# Engineering an antibody Fv against an Alloprevotella DUF1934 protein

The target was a DUF1934 domain-containing protein from Alloprevotella.

Target sequence: MQTVTIHTRLITNVGGQTEKIQNTFKGTWGIRDNRHLLSYNEADNGGPTHVLFDMARAELRRMGQVRSRMTFVERERVNSRYITPHGALPMQIHTHRYQAAMSELGGRLEVSYALFLTGSHVSDNKLLIEWEVLN

Starting Fv, numbered sequentially along each chain: VH: EVQLVESGGGVVQPGGSLRLSCAVSGFTVSSYVMHWVRQAPGKGLDWVSLIKGSEGITYYADSVKGRFTISRDSSKNSLYLQMNSLRTEDTALYYCAKAANVFDLLFQKVLGIWGQGTMVTVSS VL: DIQMTQSPSSLSASVGDRVTITCRASQSILVLVNWYQQKPGKAPKLLIYVASSLESGVPSRFSGSGSGTDFTLTISSLQPEDFATYYCQQSFGTNSTFGPGTKVDIK

Structure prediction before any mutation:
């Protein structure tokens, strides 16, 4: 497990209205079962966040006040649940594009996807995660 | 236990200023999306403002933009609404409210917990 | 801002009646509508979020539906404790807005 700086950028479009959310975290990067694992804590309403990924798929897990598992597989629809303080919601992720690239100094994960809640399309999203090894 | 307690309401003349407070217990104010919502006597709910994120990003209803400022103070675990250039149409019961989920954009305006309100009256 | 309208503005109904309240947005807001109940002298209480999802502890006689511009809150069998005003709220835009409310009186 190496210490990394992790930069996240989400561009989310809800019915033609676009919002950009950027964050920087200190976290760890390692290998588990032939896959890469990024781990960090999200400060605002925080909790452990884990991104387990390879060149074909990623799984983003939030383990805080919102508990979710977002699975990204290019051109696939994956069902999951969103567990909130208000209750659980059915969720589906439809991944349009998935790219991962890395070297020994860090890497980049880019995902384009549509989010569905309760069977209805609610947003189109582009998630960028970049990380760099700290000395 | 979660509680939101508004204070600072009162009677003020048009053009005056007033600062509302919302004392928060049971959670950290800066970790959630916090809102002000108002209700004129006998009228409906009117969204006023929100503050979110570690950087304190704010949005305002058009009717109050430029006159009202939402803020928070983590050391006192409190939310504030500074109201300047008050008008008679600002007369209302002012609620603070907590959004149900900070990390989901889709839930940042789902108002799960409300205070009991503080009354602001703007009259000559 | 996105305008929200509600119909009817008020109604009277008997215990056991099916009550339907509608909410209309000035533009599509997908499914991003929430419903609140407010009893006289009390703060609003969340009933339904994301058009159709029931808040924890809310009785199953409440339901929500709709997408796009048209949304419905339904009370399948009205109870005496359902005397209140009901508000819809769009959570789609950067600025949120509420409907004008629907007052439900129990006969």

Every structure and effect on binding described here was a computational prediction, not a measurement.

## CDR-H3 and the target's strands

The first design combined heavy-chain F103E and L106G with light-chain S56A. F103 had rested on target N45 and L106 on target L117 and V122, while S56 had grazed target H86. The modeled complex suggested looser binding, so the starting Fv remained the working design. The variant could not be placed reliably, leaving its contacts unknown, though removing two hydrophobic side chains plausibly cost packing.

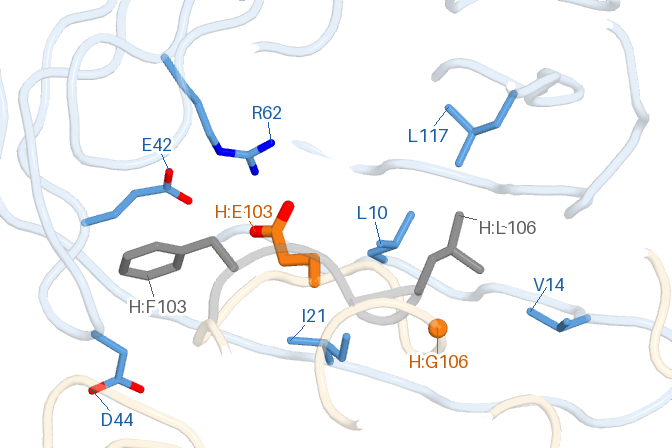
Heavy-chain F103E and L106G laid onto the earlier pose near target E42, D44 and L117, with old side chains gray, new ones orange and target residues blue. Only one of the repeated predictions is pictured each time, with dashes for its possible hydrogen bonds; a bond that most other predictions lack is treated as absent in the text.

The next design paired heavy-chain S54T and L105D. S54 had brushed target D44, and L105 had lain against target T12, E19 and I21. Binding was expected to be much weaker than the working design's. No dependable pose emerged, but an aspartate beside target E19 may have been both repelled and costly to bury.

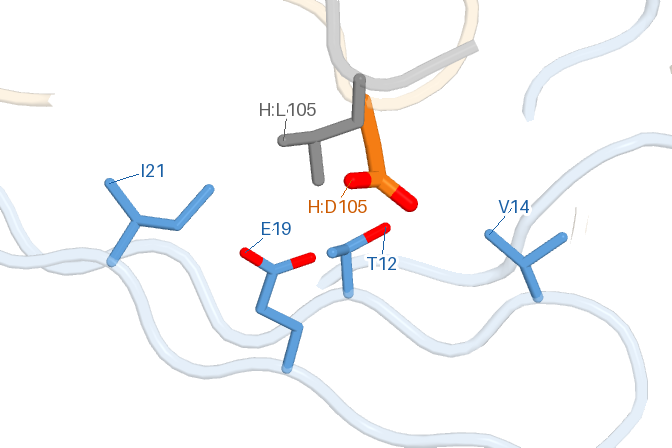
Heavy-chain L105D with target T12, V14, E19 and I21.

## The light-chain contacts and the target's N45 loop

Heavy-chain S30R and G53A came with light-chain L30R. S30 had skimmed target D44, G53 had no steady partner, and L30 had leaned on target V122. With these swaps in place, predicted affinity was essentially unchanged, and they were not kept. Light-chain R30 hydrogen-bonded to target H121 and the V122 backbone, perhaps an even trade for the leucine's packing. Neither new heavy-chain residue engaged the target.

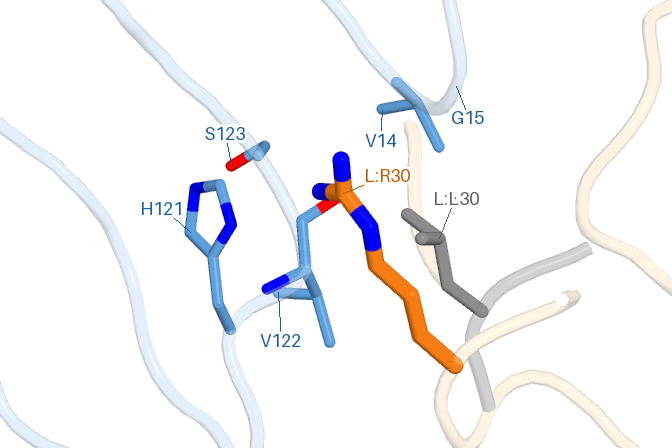
Light-chain L30R beside target H121 and V122.

Heavy-chain F103Y was combined with light-chain Y49W and F92L. F103 had touched target N45, the framework residue Y49 target H86 and L89, and F92 target V14, G15 and Q17. All told, this variant was predicted to bind far more strongly, and it became the working design. Y103 hydrogen-bonded to the target's E42 backbone and packed against E42, N45 and G46. W49 lost a backbone hydrogen bond but also covered target G87, while L92 retained target V14 and G15. The added hydroxyl and the broader ring were both plausible contributors.

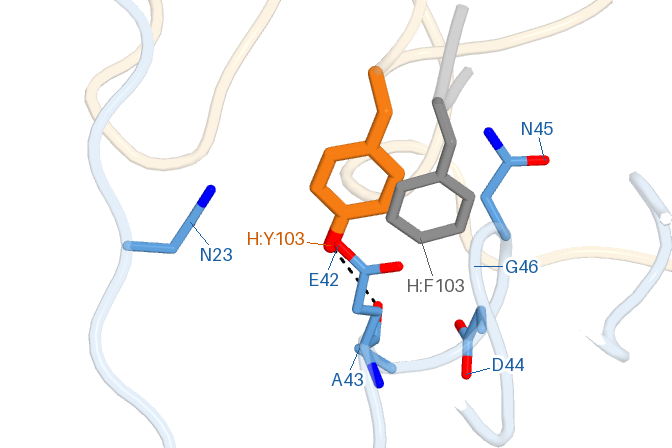
Heavy-chain F103Y among target E42, N45 and G46.

Heavy-chain V102P was then paired with light-chain G93R. V102 had sat against target N45, and G93 had scarcely reached target Q17. In a word, predicted binding was better, and both swaps joined the working design. P102 met target D44, while R93 hydrogen-bonded to target Q17 and the backbone of V14 and G15. The arginine probably reached polar groups that glycine could not, although the proline may also have helped by stiffening CDR-H3.

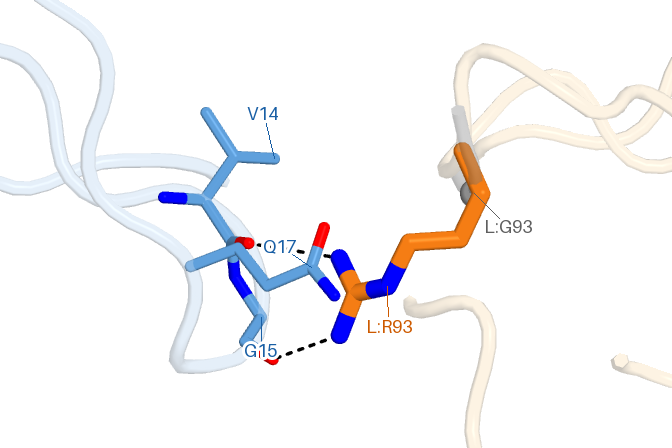
Light-chain G93R with target V14, G15 and Q17.

Light-chain V31N and S56F followed. V31 had packed against target S120, and S56 had hydrogen-bonded to the backbone of target P85, H86 and G87. The computed change in binding was a decrease. N31 formed hydrogen bonds to target T118 and the L117 backbone, but F56 only grazed its loop. Losing the serine's bonds likely outweighed the gain.

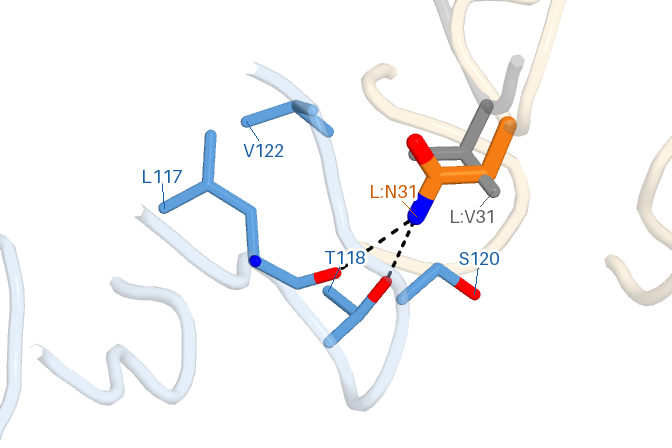
Light-chain V31N near target L117, T118 and S120.

## Around target Y82 and E19

Heavy-chain S54K and N101F were tried with light-chain L92T. S54 had lacked a stable contact, N101 had hydrogen-bonded to target Y82, and L92 had touched target V14. The model pointed to looser binding than the working design's. F101 lay against target T84 and H86 without the Y82 bond, while K54 and T92 made only glancing contacts. Losing either that bond or the packing on target V14 could have been responsible.

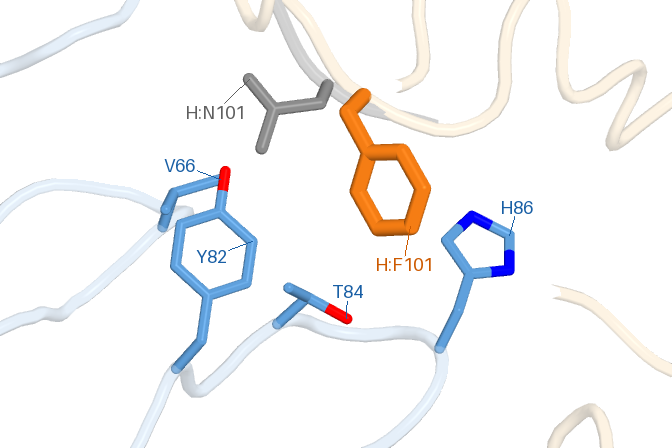
Heavy-chain N101F among target Y82, T84 and H86.

Another design carried heavy-chain S31E and F107Y. S31 had contacted target D44, and F107 had nestled against target Y82 and L117. Expected binding was much weaker. Both new residues kept the same partners, so their contacts did not explain the drop, though some slipped elsewhere. A glutamate beside acidic target D44, or a hydroxyl buried near target L117, may have been to blame.

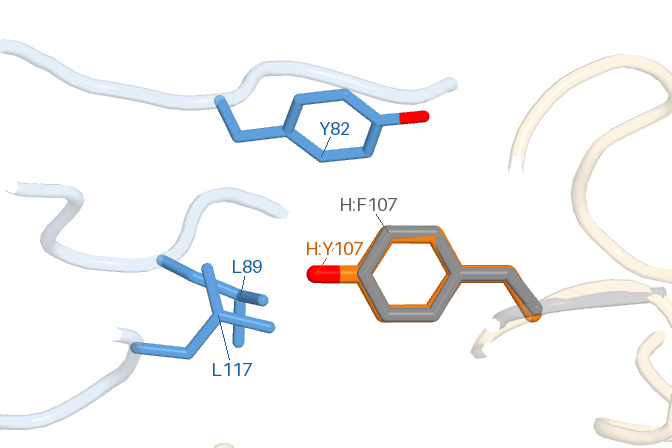
Heavy-chain F107Y with target Y82, L89 and L117.

Heavy-chain L105P came with light-chain L30K and T94Y. L105 had covered target E19 and I21, L30 had touched target V122, and T94 had brushed target E19. Once these were in the sequence, computed affinity stayed about level, and the working design stood. P105 packed against target T12 and I21, while K30 hydrogen-bonded to target H121 and Y94 to target E19. Proline, unlike the earlier aspartate, may have preserved enough nonpolar contact, or the new bonds may have offset a loss.

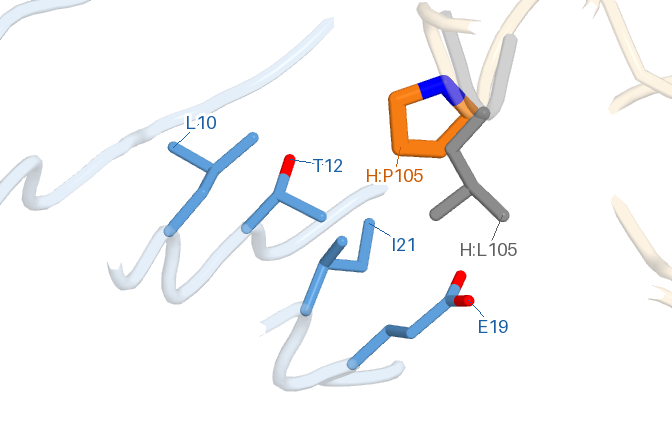
Heavy-chain L105P near target T12, E19 and I21.

Heavy-chain A100S, N101M and D104Y were made together. A100 had rested on target H86, both N101 and D104 had hydrogen-bonded to target Y82, and D104 had formed a salt bridge with target R62. Overall, the variant was predicted to bind more weakly. S100 kept target H86, M101 met target V66 and T84, and Y104 lay against target R62. This packing apparently could not replace the salt bridge and the bonds to Y82.

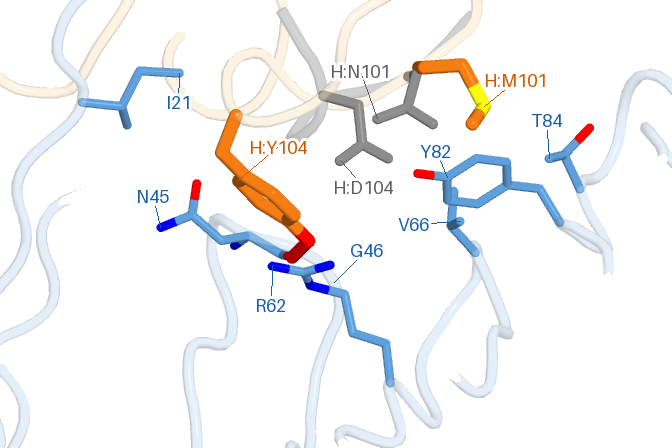
Heavy-chain D104Y and N101M with target R62, V66, Y82 and T84.

## The target's N45, G15 and H86 loops

Heavy-chain Y103G was paired with the light-chain reversion W49Y. Y103 had contacted target E42, N45, R62 and V66. In the working design, W49 had covered target H86, G87 and L89 and bonded to the H86 backbone. The modeled complex indicated far looser binding. G103 made no lasting contact and Y49 kept only target L89, so two separate patches probably weakened at once.

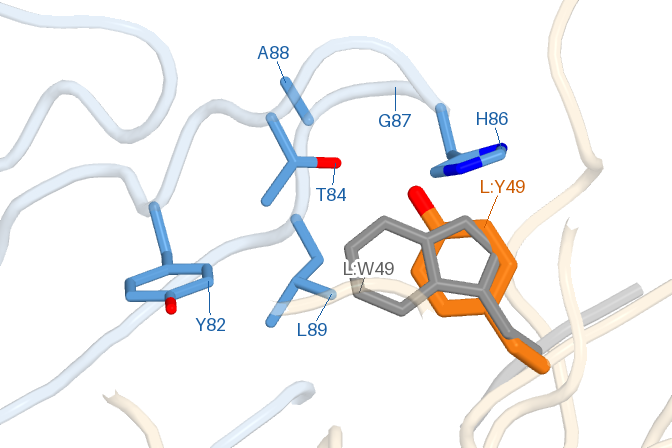
Light-chain W49Y beside target H86, G87 and L89.

Heavy-chain Y103P and light-chain L30R replaced the same tyrosine, with its hydrogen bond to the target's N45 backbone, and the leucine on target V122. Binding was expected to fall far below the working design's. P103 merely skimmed target I21, while R30 again bonded to target H121 and V122. Because L30R had appeared in a neutral design, the proline was the likelier cause, lacking reach and perhaps bending the loop.

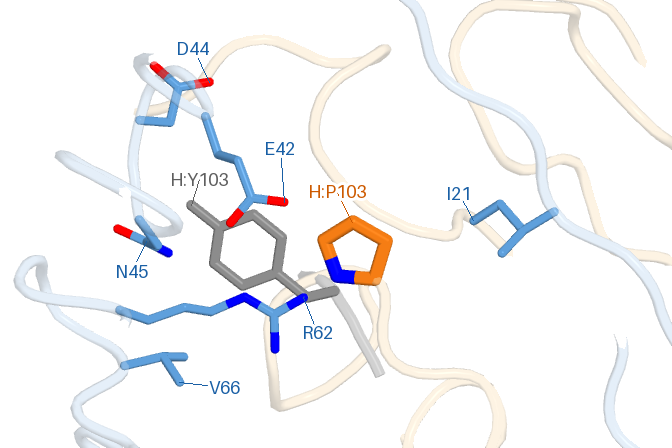
Heavy-chain Y103P with target I21, E42, N45 and R62.

Heavy-chain P102Y, Y103L and D104S changed three neighbors. P102 had touched target D44, Y103 the site spanning target E42 and V66, and D104 target R62 and Y82. With these swaps, predicted affinity was lower. Y102 gained hydrogen bonds to target N45 and G46, but L103 held only target V66, and S104 hardly reached target Y82. The polar contacts lost at 103 and 104 likely mattered more than those gained.

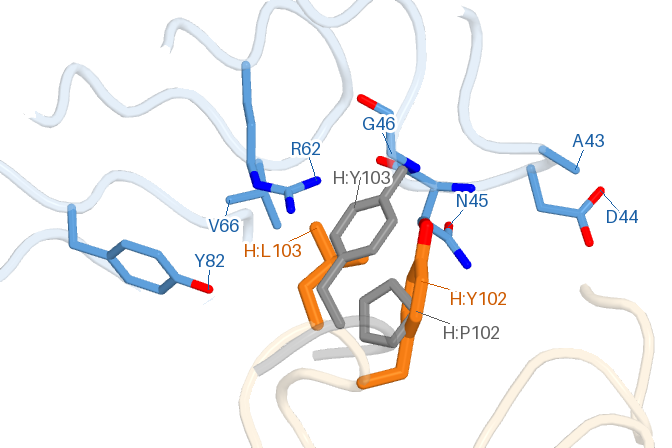
Heavy-chain Y103L and P102Y near target N45, G46 and V66.

Heavy-chain K52R and F107G were combined with light-chain R93W. K52 had grazed target E19, F107 had packed against target Y82 and L117, and R93 had bonded to target V14, G15 and Q17. Taken together, the swaps were predicted to weaken binding greatly. R52 formed a salt bridge with target E19, but G107 lost its packing, W93 kept only the G15 bond and some contact with Q17, and heavy-chain D104 lost its salt bridge. A cavity at 107 was one plausible cause.

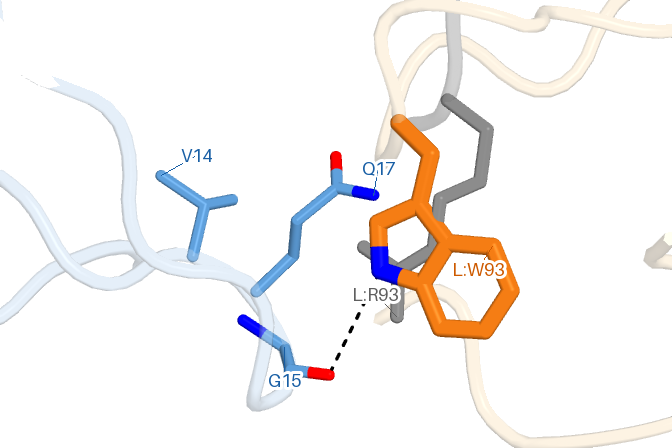
Light-chain R93W with target V14, G15 and Q17.

Heavy-chain P102Q and Y103Q were tried as a pair. P102 had lain on target D44, and Y103 against target E42, N45, R62 and V66. Put simply, predicted binding was better, and this became the working design. Q102 had no steady partner, whereas Q103 hydrogen-bonded to target E42 and the G46 backbone while packing against G46, R62 and V66. The site seemed to value reach and a polar tip over an aromatic ring, though removing the proline may also have contributed.

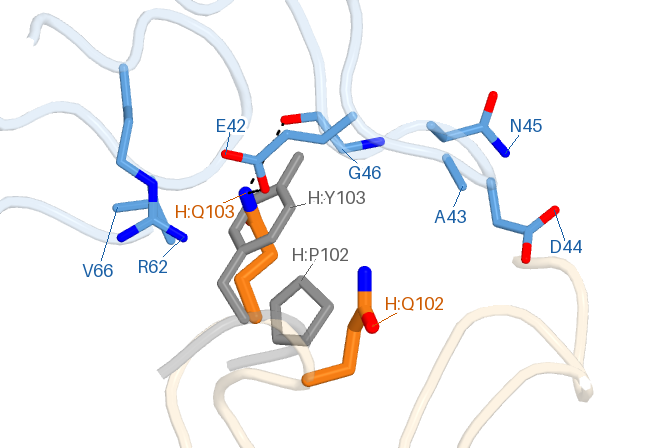
Heavy-chain Y103Q and P102Q among target E42, G46, R62 and V66.

Heavy-chain A100R was paired with light-chain L54I. A100 had sat against target H86, and L54 had brushed target H86 and G87. The computed effect was a decrease in binding. R100 reached target T84 as well as H86, and I54 made no stable contact. Heavy-chain Y32 and Q103 lost their hydrogen bonds to target Q65 and E42, respectively, suggesting that the bulky arginine had shifted the fit.

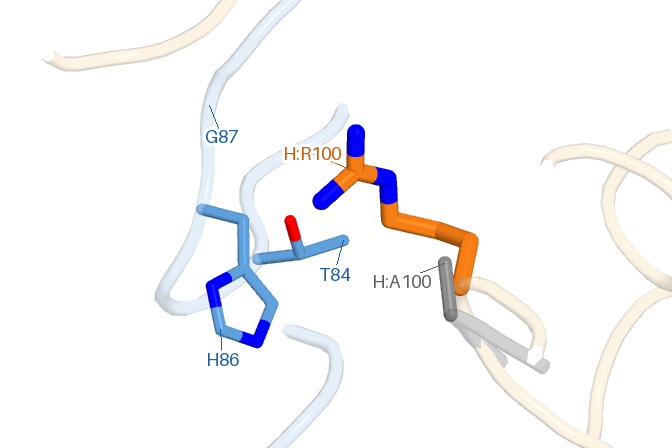
Heavy-chain A100R beside target T84, H86 and G87.

## The interface as a whole

The best design carried heavy-chain V102Q and F103Q with light-chain Y49W, F92L and G93R, and was predicted to bind far more strongly than the starting Fv.

Final sequence: VH: EVQLVESGGGVVQPGGSLRLSCAVSGFTVSSYVMHWVRQAPGKGLDWVSLIKGSEGITYYADSVKGRFTISRDSSKNSLYLQMNSLRTEDTALYYCAKAANQQDLLFQKVLGIWGQGTMVTVSS VL: DIQMTQSPSSLSASVGDRVTITCRASQSILVLVNWYQQKPGKAPKLLIWVASSLESGVPSRFSGSGSGTDFTLTISSLQPEDFATYYCQQSLRTNSTFGPGTKVDIK

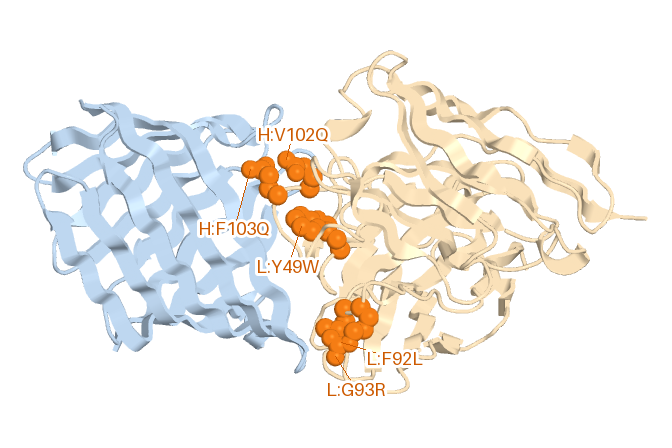
The final complex, with the target pale blue, the binder pale orange and side chains that differ from the start as orange spheres.

Because swaps always came in groups, the preference at each position remained an inference. In the heavy chain, the predictions favored a long, neutral, hydrogen-bonding side chain at 103, facing target E42, G46, R62 and V66. They also favored N101 and D104 as polar partners for target Y82, with D104 pairing with target R62. Nonpolar packing came from a small A100 against target H86, leucine or proline at 105 over target I21, L106 on target V14, and F107 against target Y82 and L117.

In the light chain, the predictions favored a broad aromatic at 49 and a small polar residue at 56 along the target's H86 loop, with L92 on target V14 and R93 bonding to target V14, G15 and Q17. Position 30 appeared to accept leucine, lysine or arginine.

The predictions argued against glycine at heavy-chain 103, 106 or 107, proline at 103, acidic residues at 31, 103 or 105, tyrosine at 107 and bulk at 100. They likewise disfavored trading the polar contacts of heavy-chain N101 and D104 or light-chain S56 for larger, more hydrophobic side chains.